Target: General stress protein FMN-binding split barrel domain-containing protein, from bacteria.

Target sequence: MDREVVLKKIKEIMKESRIGVLSTSQDNVPDSRYMIFYDQEFDLYTKTSRDSLKIEEIEKNPIAHILLGYDDTKNHSFLEIYANLEVTEDPDVIDWIWEEQDKSFFQSKSDPKLCVIRAIPTSIKLMNSDSEDGPQLVEFD

Starting binder sequence: HVLSETEIVMLMVKIFKTDEEVIEAFEKMNKEVEESNLSEEEKKERLQKLKKLKIQVLAYMNQR

Predicted complex (target, then binder):
């Protein structure tokens, strides 16, 4: 597939899919969990508590994988995202990502435990596409 | 008076303390659907909705 066509399909999946599996590792031990993701360009953001064990893993090893858009009840395309993670408390990011239901977990946007994980893709595979060439790989910077 | 999907998810996140509690609750709900008088098509639809709901609950629990 042409790169622009693949990128458009990636953006469509990111817009349609809010829940993905974030995989991190520490000392060659992988760990995975479901997370709520928000997209801006090709970056993915998720909210979490700074007290979370996953924050310690990210600070030691920022290399991660995100499975996004997979639905075993449908035969449709999904993403395998290879990314570097960073932890941010940028108030502009928090303002953009904040939803009213977050008050169930955090006192406010200013809660010192609130942080955001930003996943910066290095490559993305578009899986189960209509392409005869199989998975479509896109490299970033 | 009709709760949205998000409102249902957030109620469940407030009720359950651990992933194990979520898993046990959804196993019970799955059994109730499987033992019901619904058609096989309706059971499949209900079980798929329960699966999606469970995943949303687990995801939001990872925010806290």
């Amino acid at each position: 597939m042409d790169r622009e066509v693949v990128l458009k399909k990636i953006k469509e999946i990111m817009k349609e899919s809010r829940i993905g599996v974030l995989s991190t590792s520490q000392d060659n031990v992988p760990d995975s969990r479901y997370m709520i993701f928000y997209d801006q360009e090709f970056d993915l953001y998720t909210k979490t508590s700074r007290d979370s064990l996953k924050i310690e893993e990210i600070e030691k090893n920022p290399i991660a994988h995100i499975l996004l858009g997979y639905d075993d009840t449908k035969n449709h395309s999904f993403l395998e995202i290879y990314a570097n993670l960073e932890v941010t408390e940028d108030p502009d990011v928090i303002d953009w990502i904040w939803e009213e239901q977050d008050k169930s977990f955090f006192q406010s946007k200013s809660d010192p435990k609130l942080c955001v994980i930003r996943a910066i893709p290095t490559s993305i595979k578009l899986m189960n596409s209509d392409s005869e060439d199989g998975p479509q790989l896109v490299e970033f910077d | 008076h009709v709760l949205s999907e998000t409102e249902i998810v957030m109620l469940m996140v407030k009720i359950f303390k651990t992933d194990e509690e979520v898993i046990e609750a959804f196993e019970k709900m799955n059994k109730e659907v499987e033992e019901s008088n619904l058609s096989e098509e309706e059971k499949k639809e209900r079980l798929q909705k329960l699966k999606k709901l469970k995943i949303q609950v687990l995801a939001y629990m990872n925010q806290r």

Every structure described here, and every gain, loss or tie, was computed rather than measured.

## Variant 1: I55M, Q56A

In binder helix 3, I55 lay against target I19 and Y34, and Q56 against target I19. The variant underperformed the starting sequence in silico and was dropped. M55 kept the same partners, but A56 hardly reached target I19, so the shorter side chain may have cost some packing.

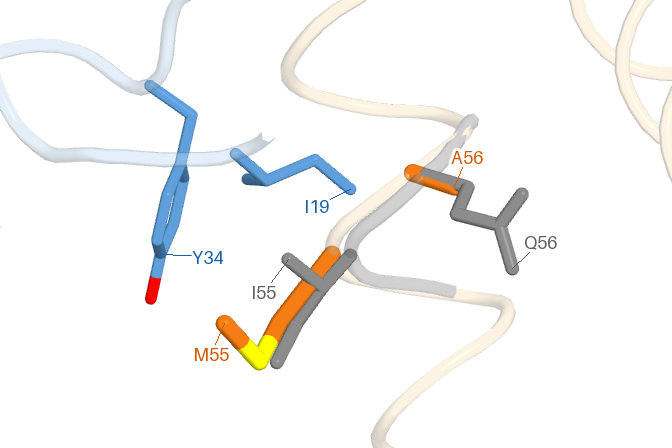
I55M and Q56A beside target I19 and Y34, with old side chains in gray, new ones in orange and target residues in blue. Here and below, any dashes link polar atoms that lie close in one sampled model; the text counts only contacts that most of the models share.

## Variant 2: V13P, A59Q, Q63E

V13 in helix 1 touched target F105. In helix 3, A59 nestled among target I19, Y34, M35 and I36, while Q63 met target K47 and F105 and shared a backbone hydrogen bond with target S49. The variant was expected to be a far weaker binder than the parent sequence, and no reliable pose emerged. Proline may have disrupted helix 1, or glutamine overfilled the alanine's space.

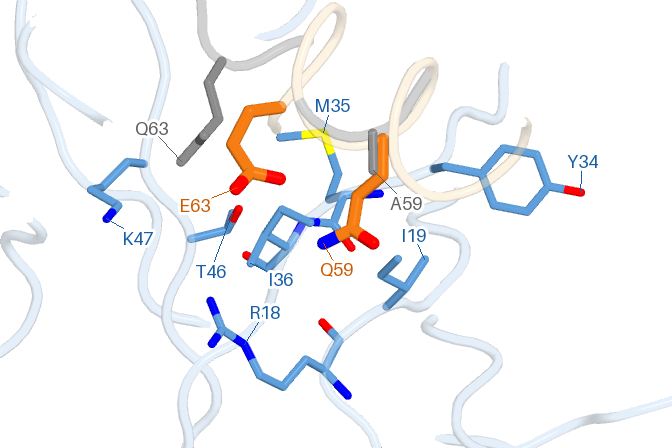
Q63E and A59Q overlaid on the parent's pose, near target I19, Y34, I36 and K47.

## Variant 3: V13E, A59L

These swaps replaced the valine beside target F105 and the alanine enclosed by target I19 and Y34 to I36. In silico, the variant underperformed the parent sequence by a wide margin. It could not be placed with confidence. Charge against an aromatic ring and crowding at position 59 were both plausible causes.

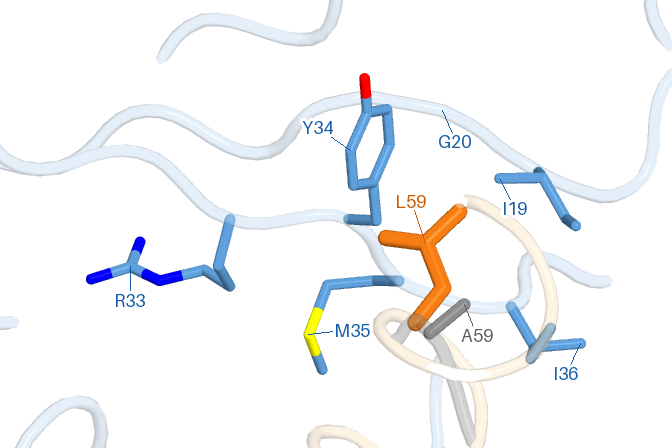
A59L overlaid on the parent's pose, among target I19, Y34, M35 and I36.

## Variant 4: I55F, L58V, Y60F

Along helix 3, I55 touched target I19 and Y34, and L58 touched target Y34. Y60 rested on target I36 and F105 and hydrogen-bonded to target Q101. A far weaker binder than the parent was expected, and its position was uncertain. Extra bulk at 55, valine's poor helix propensity or the missing tyrosine hydroxyl could each have contributed.

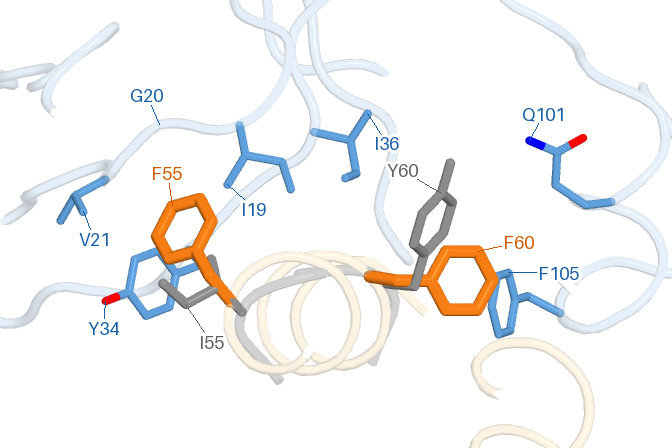
Y60F and I55F overlaid on the parent's pose, near target I19, Y34, Q101 and F105.

## Variant 5: Q56H, A59I, R64Q

Q56 contacted target I19, A59 fitted between target I19 and Y34 to I36, and the terminal R64 leaned on target F105. The variant greatly underperformed the parent sequence in silico, with no dependable pose. Branched isoleucine was probably hard to fit at 59, although the other swaps could not be cleared.

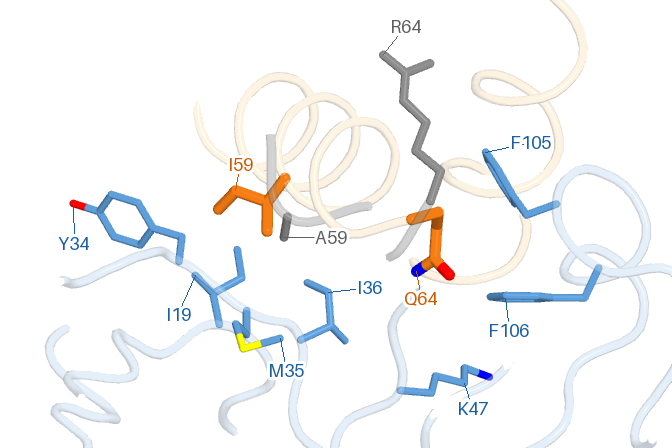
A59I and R64Q with target I19, Y34, I36 and F105.

## Variant 6: A59I, Y60H

Binder neighbors A59 and Y60 together covered target I19, Y34 to I36, Q101 and F105. This variant was expected to bind far more weakly than the parent. No trustworthy complex was predicted, perhaps because of crowding at 59 or the smaller, more polar ring at 60.

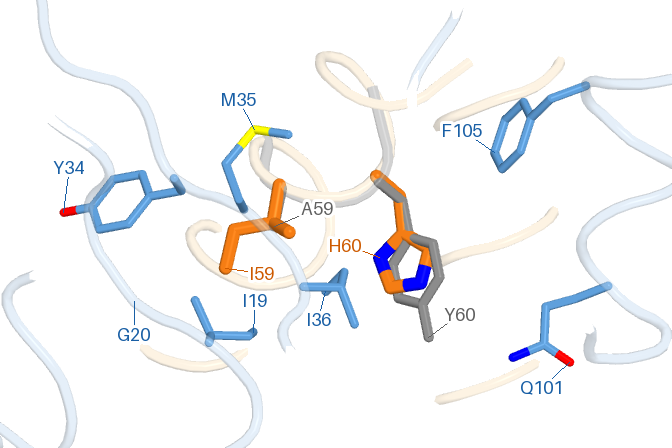
A59I and Y60H overlaid on the parent's pose, near target I19, I36, Q101 and F105.

## Variant 7: K52Y, Q56L

In helix 3, K52 formed a salt bridge with target D71, and Q56 touched target I19. The variant underperformed the parent sequence in silico. Both new side chains lay on target I19, and binder E5 paired with target R18. However, the D71 bridge disappeared, as did binder K51's bridge to target D72 and the packing of M10 and L58. Those losses may have outweighed the gains.

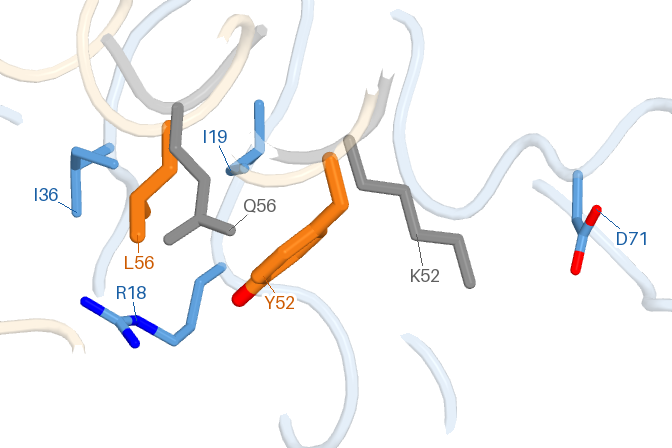
Q56L and K52Y beside target R18, I19, I36 and D71.

## Variant 8: A59M, Y60L

A59 sat against target I19 and Y34 to I36, while Y60 spanned target I36, Q101 and F105. The result was expected to be a much weaker binder than the parent, and its pose was unresolved. Even flexible methionine may have been too large at 59, though the aromatic ring at 60 was lost too.

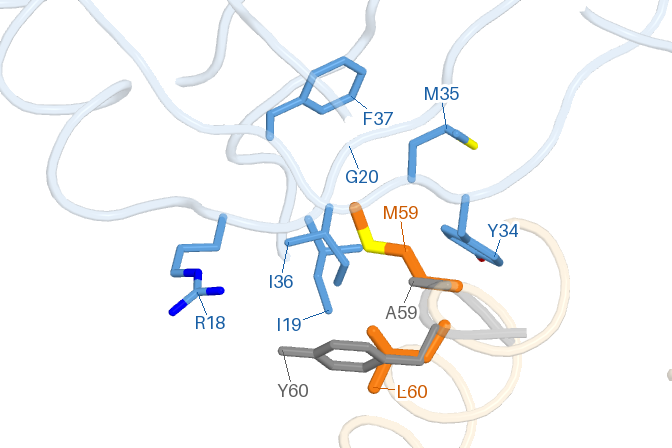
A59M and Y60L overlaid on the parent's pose, near target I19, Y34, M35 and I36.

## Variant 9: K14R, R64N

K14 in helix 1 grazed target S104, and R64 lay on target F105. In silico, the variant underperformed the parent sequence. Both new residues kept those contacts, but binder N62 lost its backbone hydrogen bond to target T48, and Q63 left target K47. This suggested a less well seated C-terminus.

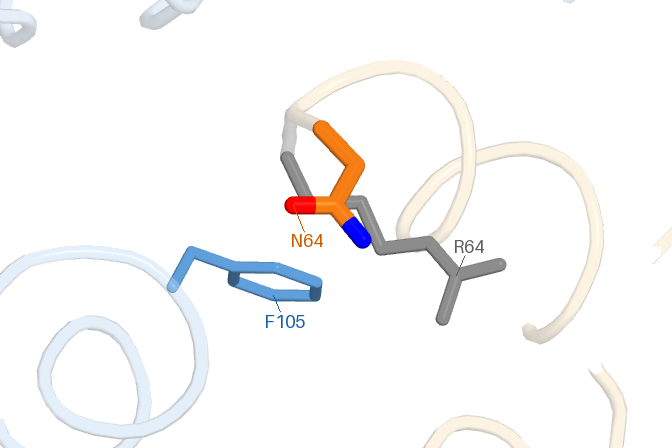
R64N beside target F105.

## Variant 10: T6H, K52R

T6 in helix 1 packed against target Q101, and K52 paired with target D71. The variant outperformed the parent in silico and became the new parent sequence. H6 only brushed target Q101, and R52 had no lasting partner. Binder K14 gained a hydrogen bond to target S104 and Q63 reached target I36, but Y60 lost its bond to target Q101 and its packing on F105. The contacts did not explain the gain.

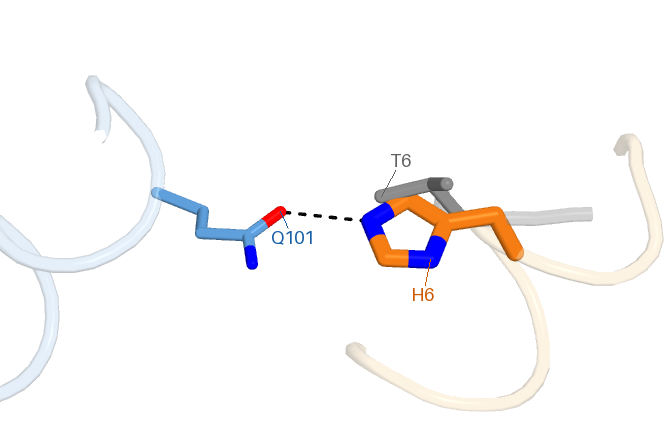
T6H beside target Q101.

## Variant 11: Q48I, N62Q

In helix 3 of the new parent, Q48 had no stable contact. N62 touched target M35 and hydrogen-bonded to the backbone of target Y34, while its own backbone bonded to target T48. The variant roughly matched the parent in silico and was not kept. I48 touched target T73. Q62 traded the Y34 bond for one to target K54 and added packing on target R33, changes that may have balanced out.

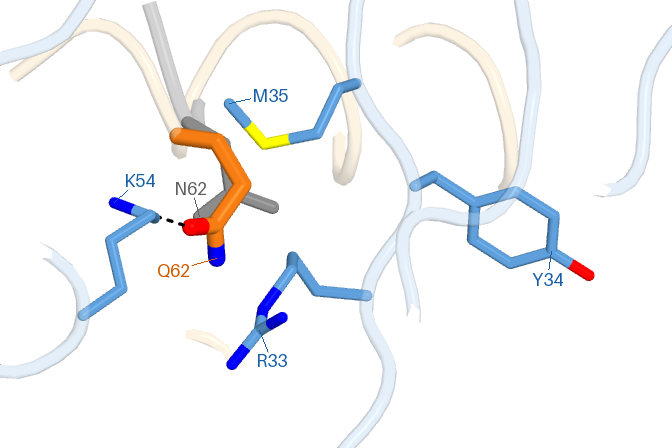
N62Q among target R33, Y34, M35 and K54.

## Variant 12: Q56E, Q63L

Q56 touched target I19, while Q63 lay against target I36 and K47 and hydrogen-bonded to target Y38. A weaker binder than the parent was expected. E56 stayed on target I19, but L63 gave up glutamine's partners for target F105. Leucine may have been unable to span this partly polar site.

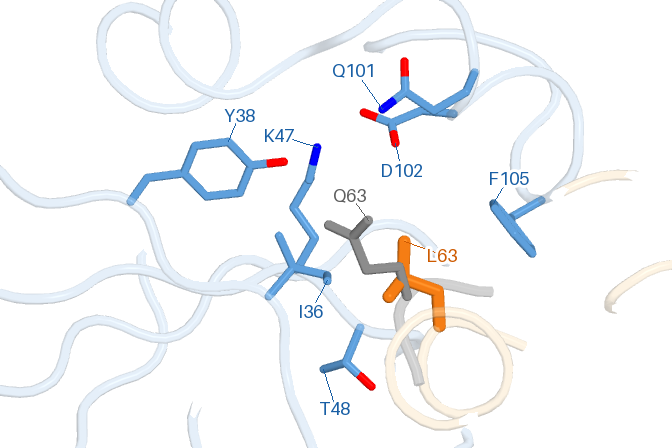
Q63L near target I36, Y38, K47 and F105.

## Variant 13: Q56E, N62Q, Q63Y

Q56 contacted target I19; N62, target Y34, M35 and T48; and Q63, target I36, Y38 and K47. The combination was expected to be a stronger binder and became the parent sequence. E56 remained on target I19, Q62 added target R33 and K54, and Y63 packed among target I36, K47, F105 and F106. Binder Y60 regained its bond to target Q101. An aromatic ring at 63 plausibly suited the target's phenylalanines, although no variant tested it alone.

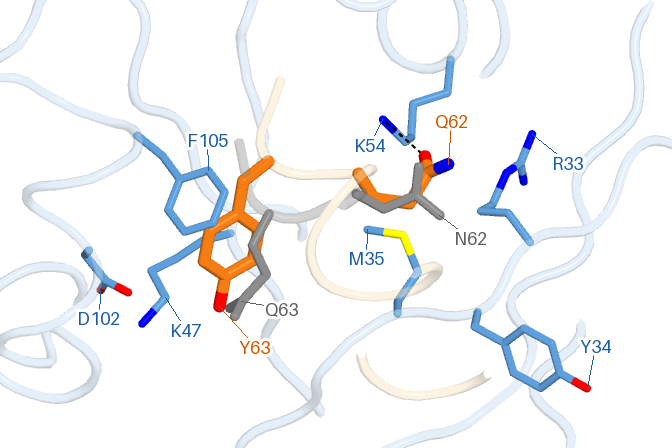
Q63Y and N62Q with target R33, M35, K47, K54 and F105.

## Variant 14: I23V, E24A

I23 and E24, in binder helix 2, made no persistent contact with the target. The variant performed about as well as the parent in silico and was not carried forward. The new residues also stayed clear of the target, which probably explained the tie.

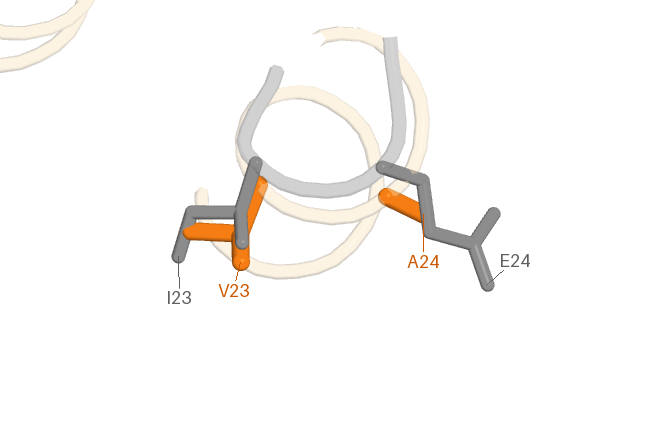
I23V and E24A, with no target residue near enough to draw.

## Variant 15: M10K, Y60I

M10 in helix 1 lay on target Q101 and F105. Y60 touched those residues and target I36, and hydrogen-bonded to Q101. The variant underperformed the parent sequence in silico. K10 found no steady partner, and I60 kept target I36 and F105 but lost Q101. Both swaps likely thinned the packing against this target helix.

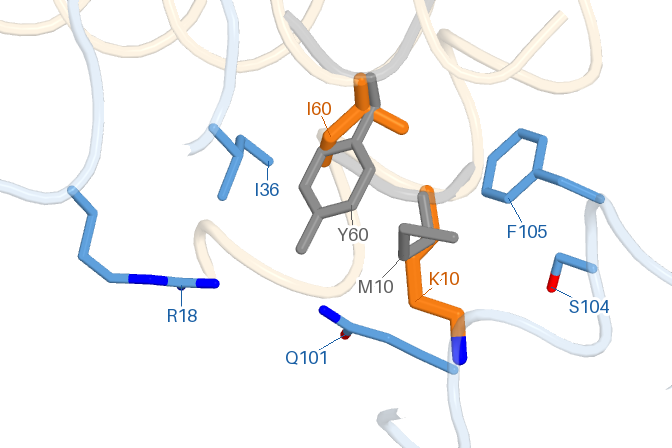
Y60I and M10K near target I36, Q101 and F105.

## Variant 16: F16Y, R64K

F16, in a binder loop, had no stable target contact, and R64 now only skimmed target S49 and S52. In silico this variant outperformed the parent sequence, which it replaced. Y16 remained off the interface. K64 lay on target F105 and hydrogen-bonded through its backbone to target S49 and S52, while Q62 gained a backbone bond to target S49. Better seating of the C-terminus was a likely reason, though Y16 may also have contributed.

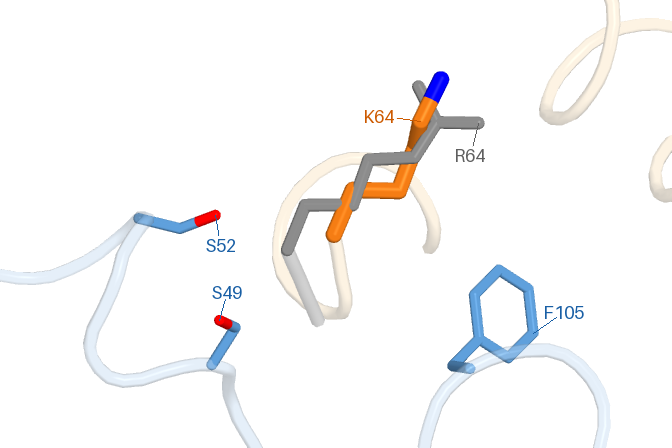
R64K beside target S49, S52 and F105.

## Variant 17: E56I, Q62L

E56 touched target I19. Q62 packed against target R33 and M35, with backbone bonds to target T48 and S49. The variant was expected to be a weaker binder than the parent. L62 kept these contacts and added target S52, but I56 and A59 both lost target I19, and Y60 lost its bond to target Q101. Helix 3 may have sat less snugly.

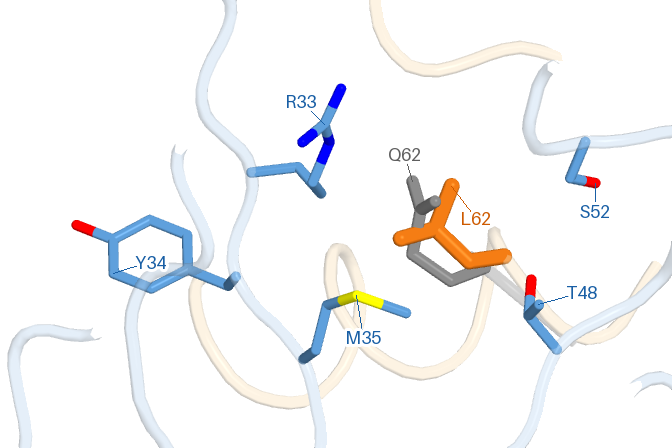
Q62L among target R33, M35, T48 and S52.

## Variant 18: Y60F, Y63R

Y60 rested on target I36 and F105 and bonded to target Q101, while Y63 lay among target I36, K47, F105 and F106. The variant heavily underperformed the parent in silico and gave no credible pose. The lost hydroxyl at 60, or a positive charge near target K47, might have been responsible.

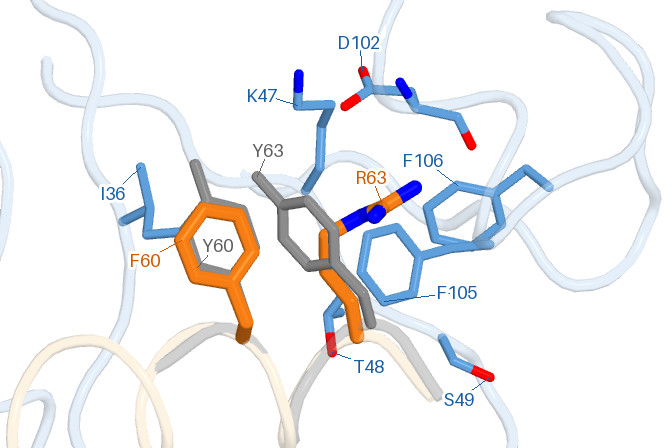
Y63R and Y60F overlaid on the parent's pose, near target I36, K47, F105 and F106.

## Variant 19: Y60W, Y63F

Both binder tyrosines touched target I36 and F105, with Y60 also bonding to target Q101 and Y63 reaching target K47 and F106. A far weaker binder than the parent was expected. The new rings kept the same neighbors, though W60 made no hydrogen bond to target Q101. The missing hydroxyls or tryptophan's bulk may have mattered, but the contacts did not explain so large a drop.

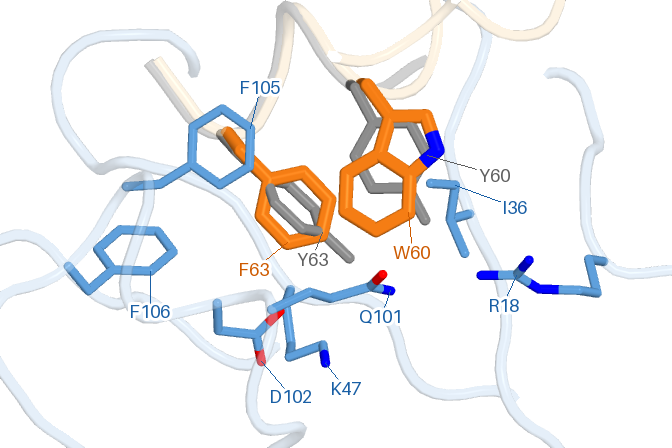
Y63F and Y60W near target I36, K47, Q101, F105 and F106.

## The best design and what the predictions favored

Variant 16 was the best overall and far outperformed the starting sequence in silico, with a confidently predicted interface. It carried T6H, F16Y, K52R, Q56E, N62Q, Q63Y and R64K.

Final sequence: HVLSEHEIVMLMVKIYKTDEEVIEAFEKMNKEVEESNLSEEEKKERLQKLKRLKIEVLAYMQYK

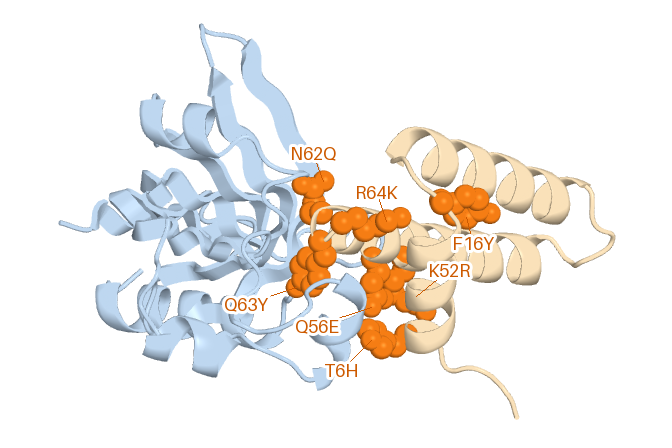
The final complex, with the target in pale blue, the binder in pale orange and side chains changed from the start as orange spheres.

The predictions favored an interface carried by the end of binder helix 3. Because swaps always came in groups, the preference at each position remained an inference. Small A59 suited the space between target I19 and Y34 to I36. Tyrosines suited 60 and 63, both covering target I36 and F105, with Y60 bonding to target Q101 and Y63 reaching target K47 and F106. Q62 and K64 anchored the binder's backbone to target T48, S49 and S52.

Around this core, the favored design placed nonpolar M10 and V13 on target F105, and I55 and L58 on target Y34. Glutamine or glutamate at 56 reached target I19, and K51 paired with target D72.

The predictions argued most strongly against enlarging A59 or replacing Y60, even with another aromatic residue, since every variant that did either underperformed in silico. Variants with charge at 10 or 13, proline at 13, a nonpolar residue at 56, or glutamate, leucine, arginine or phenylalanine at 63 were also disfavored.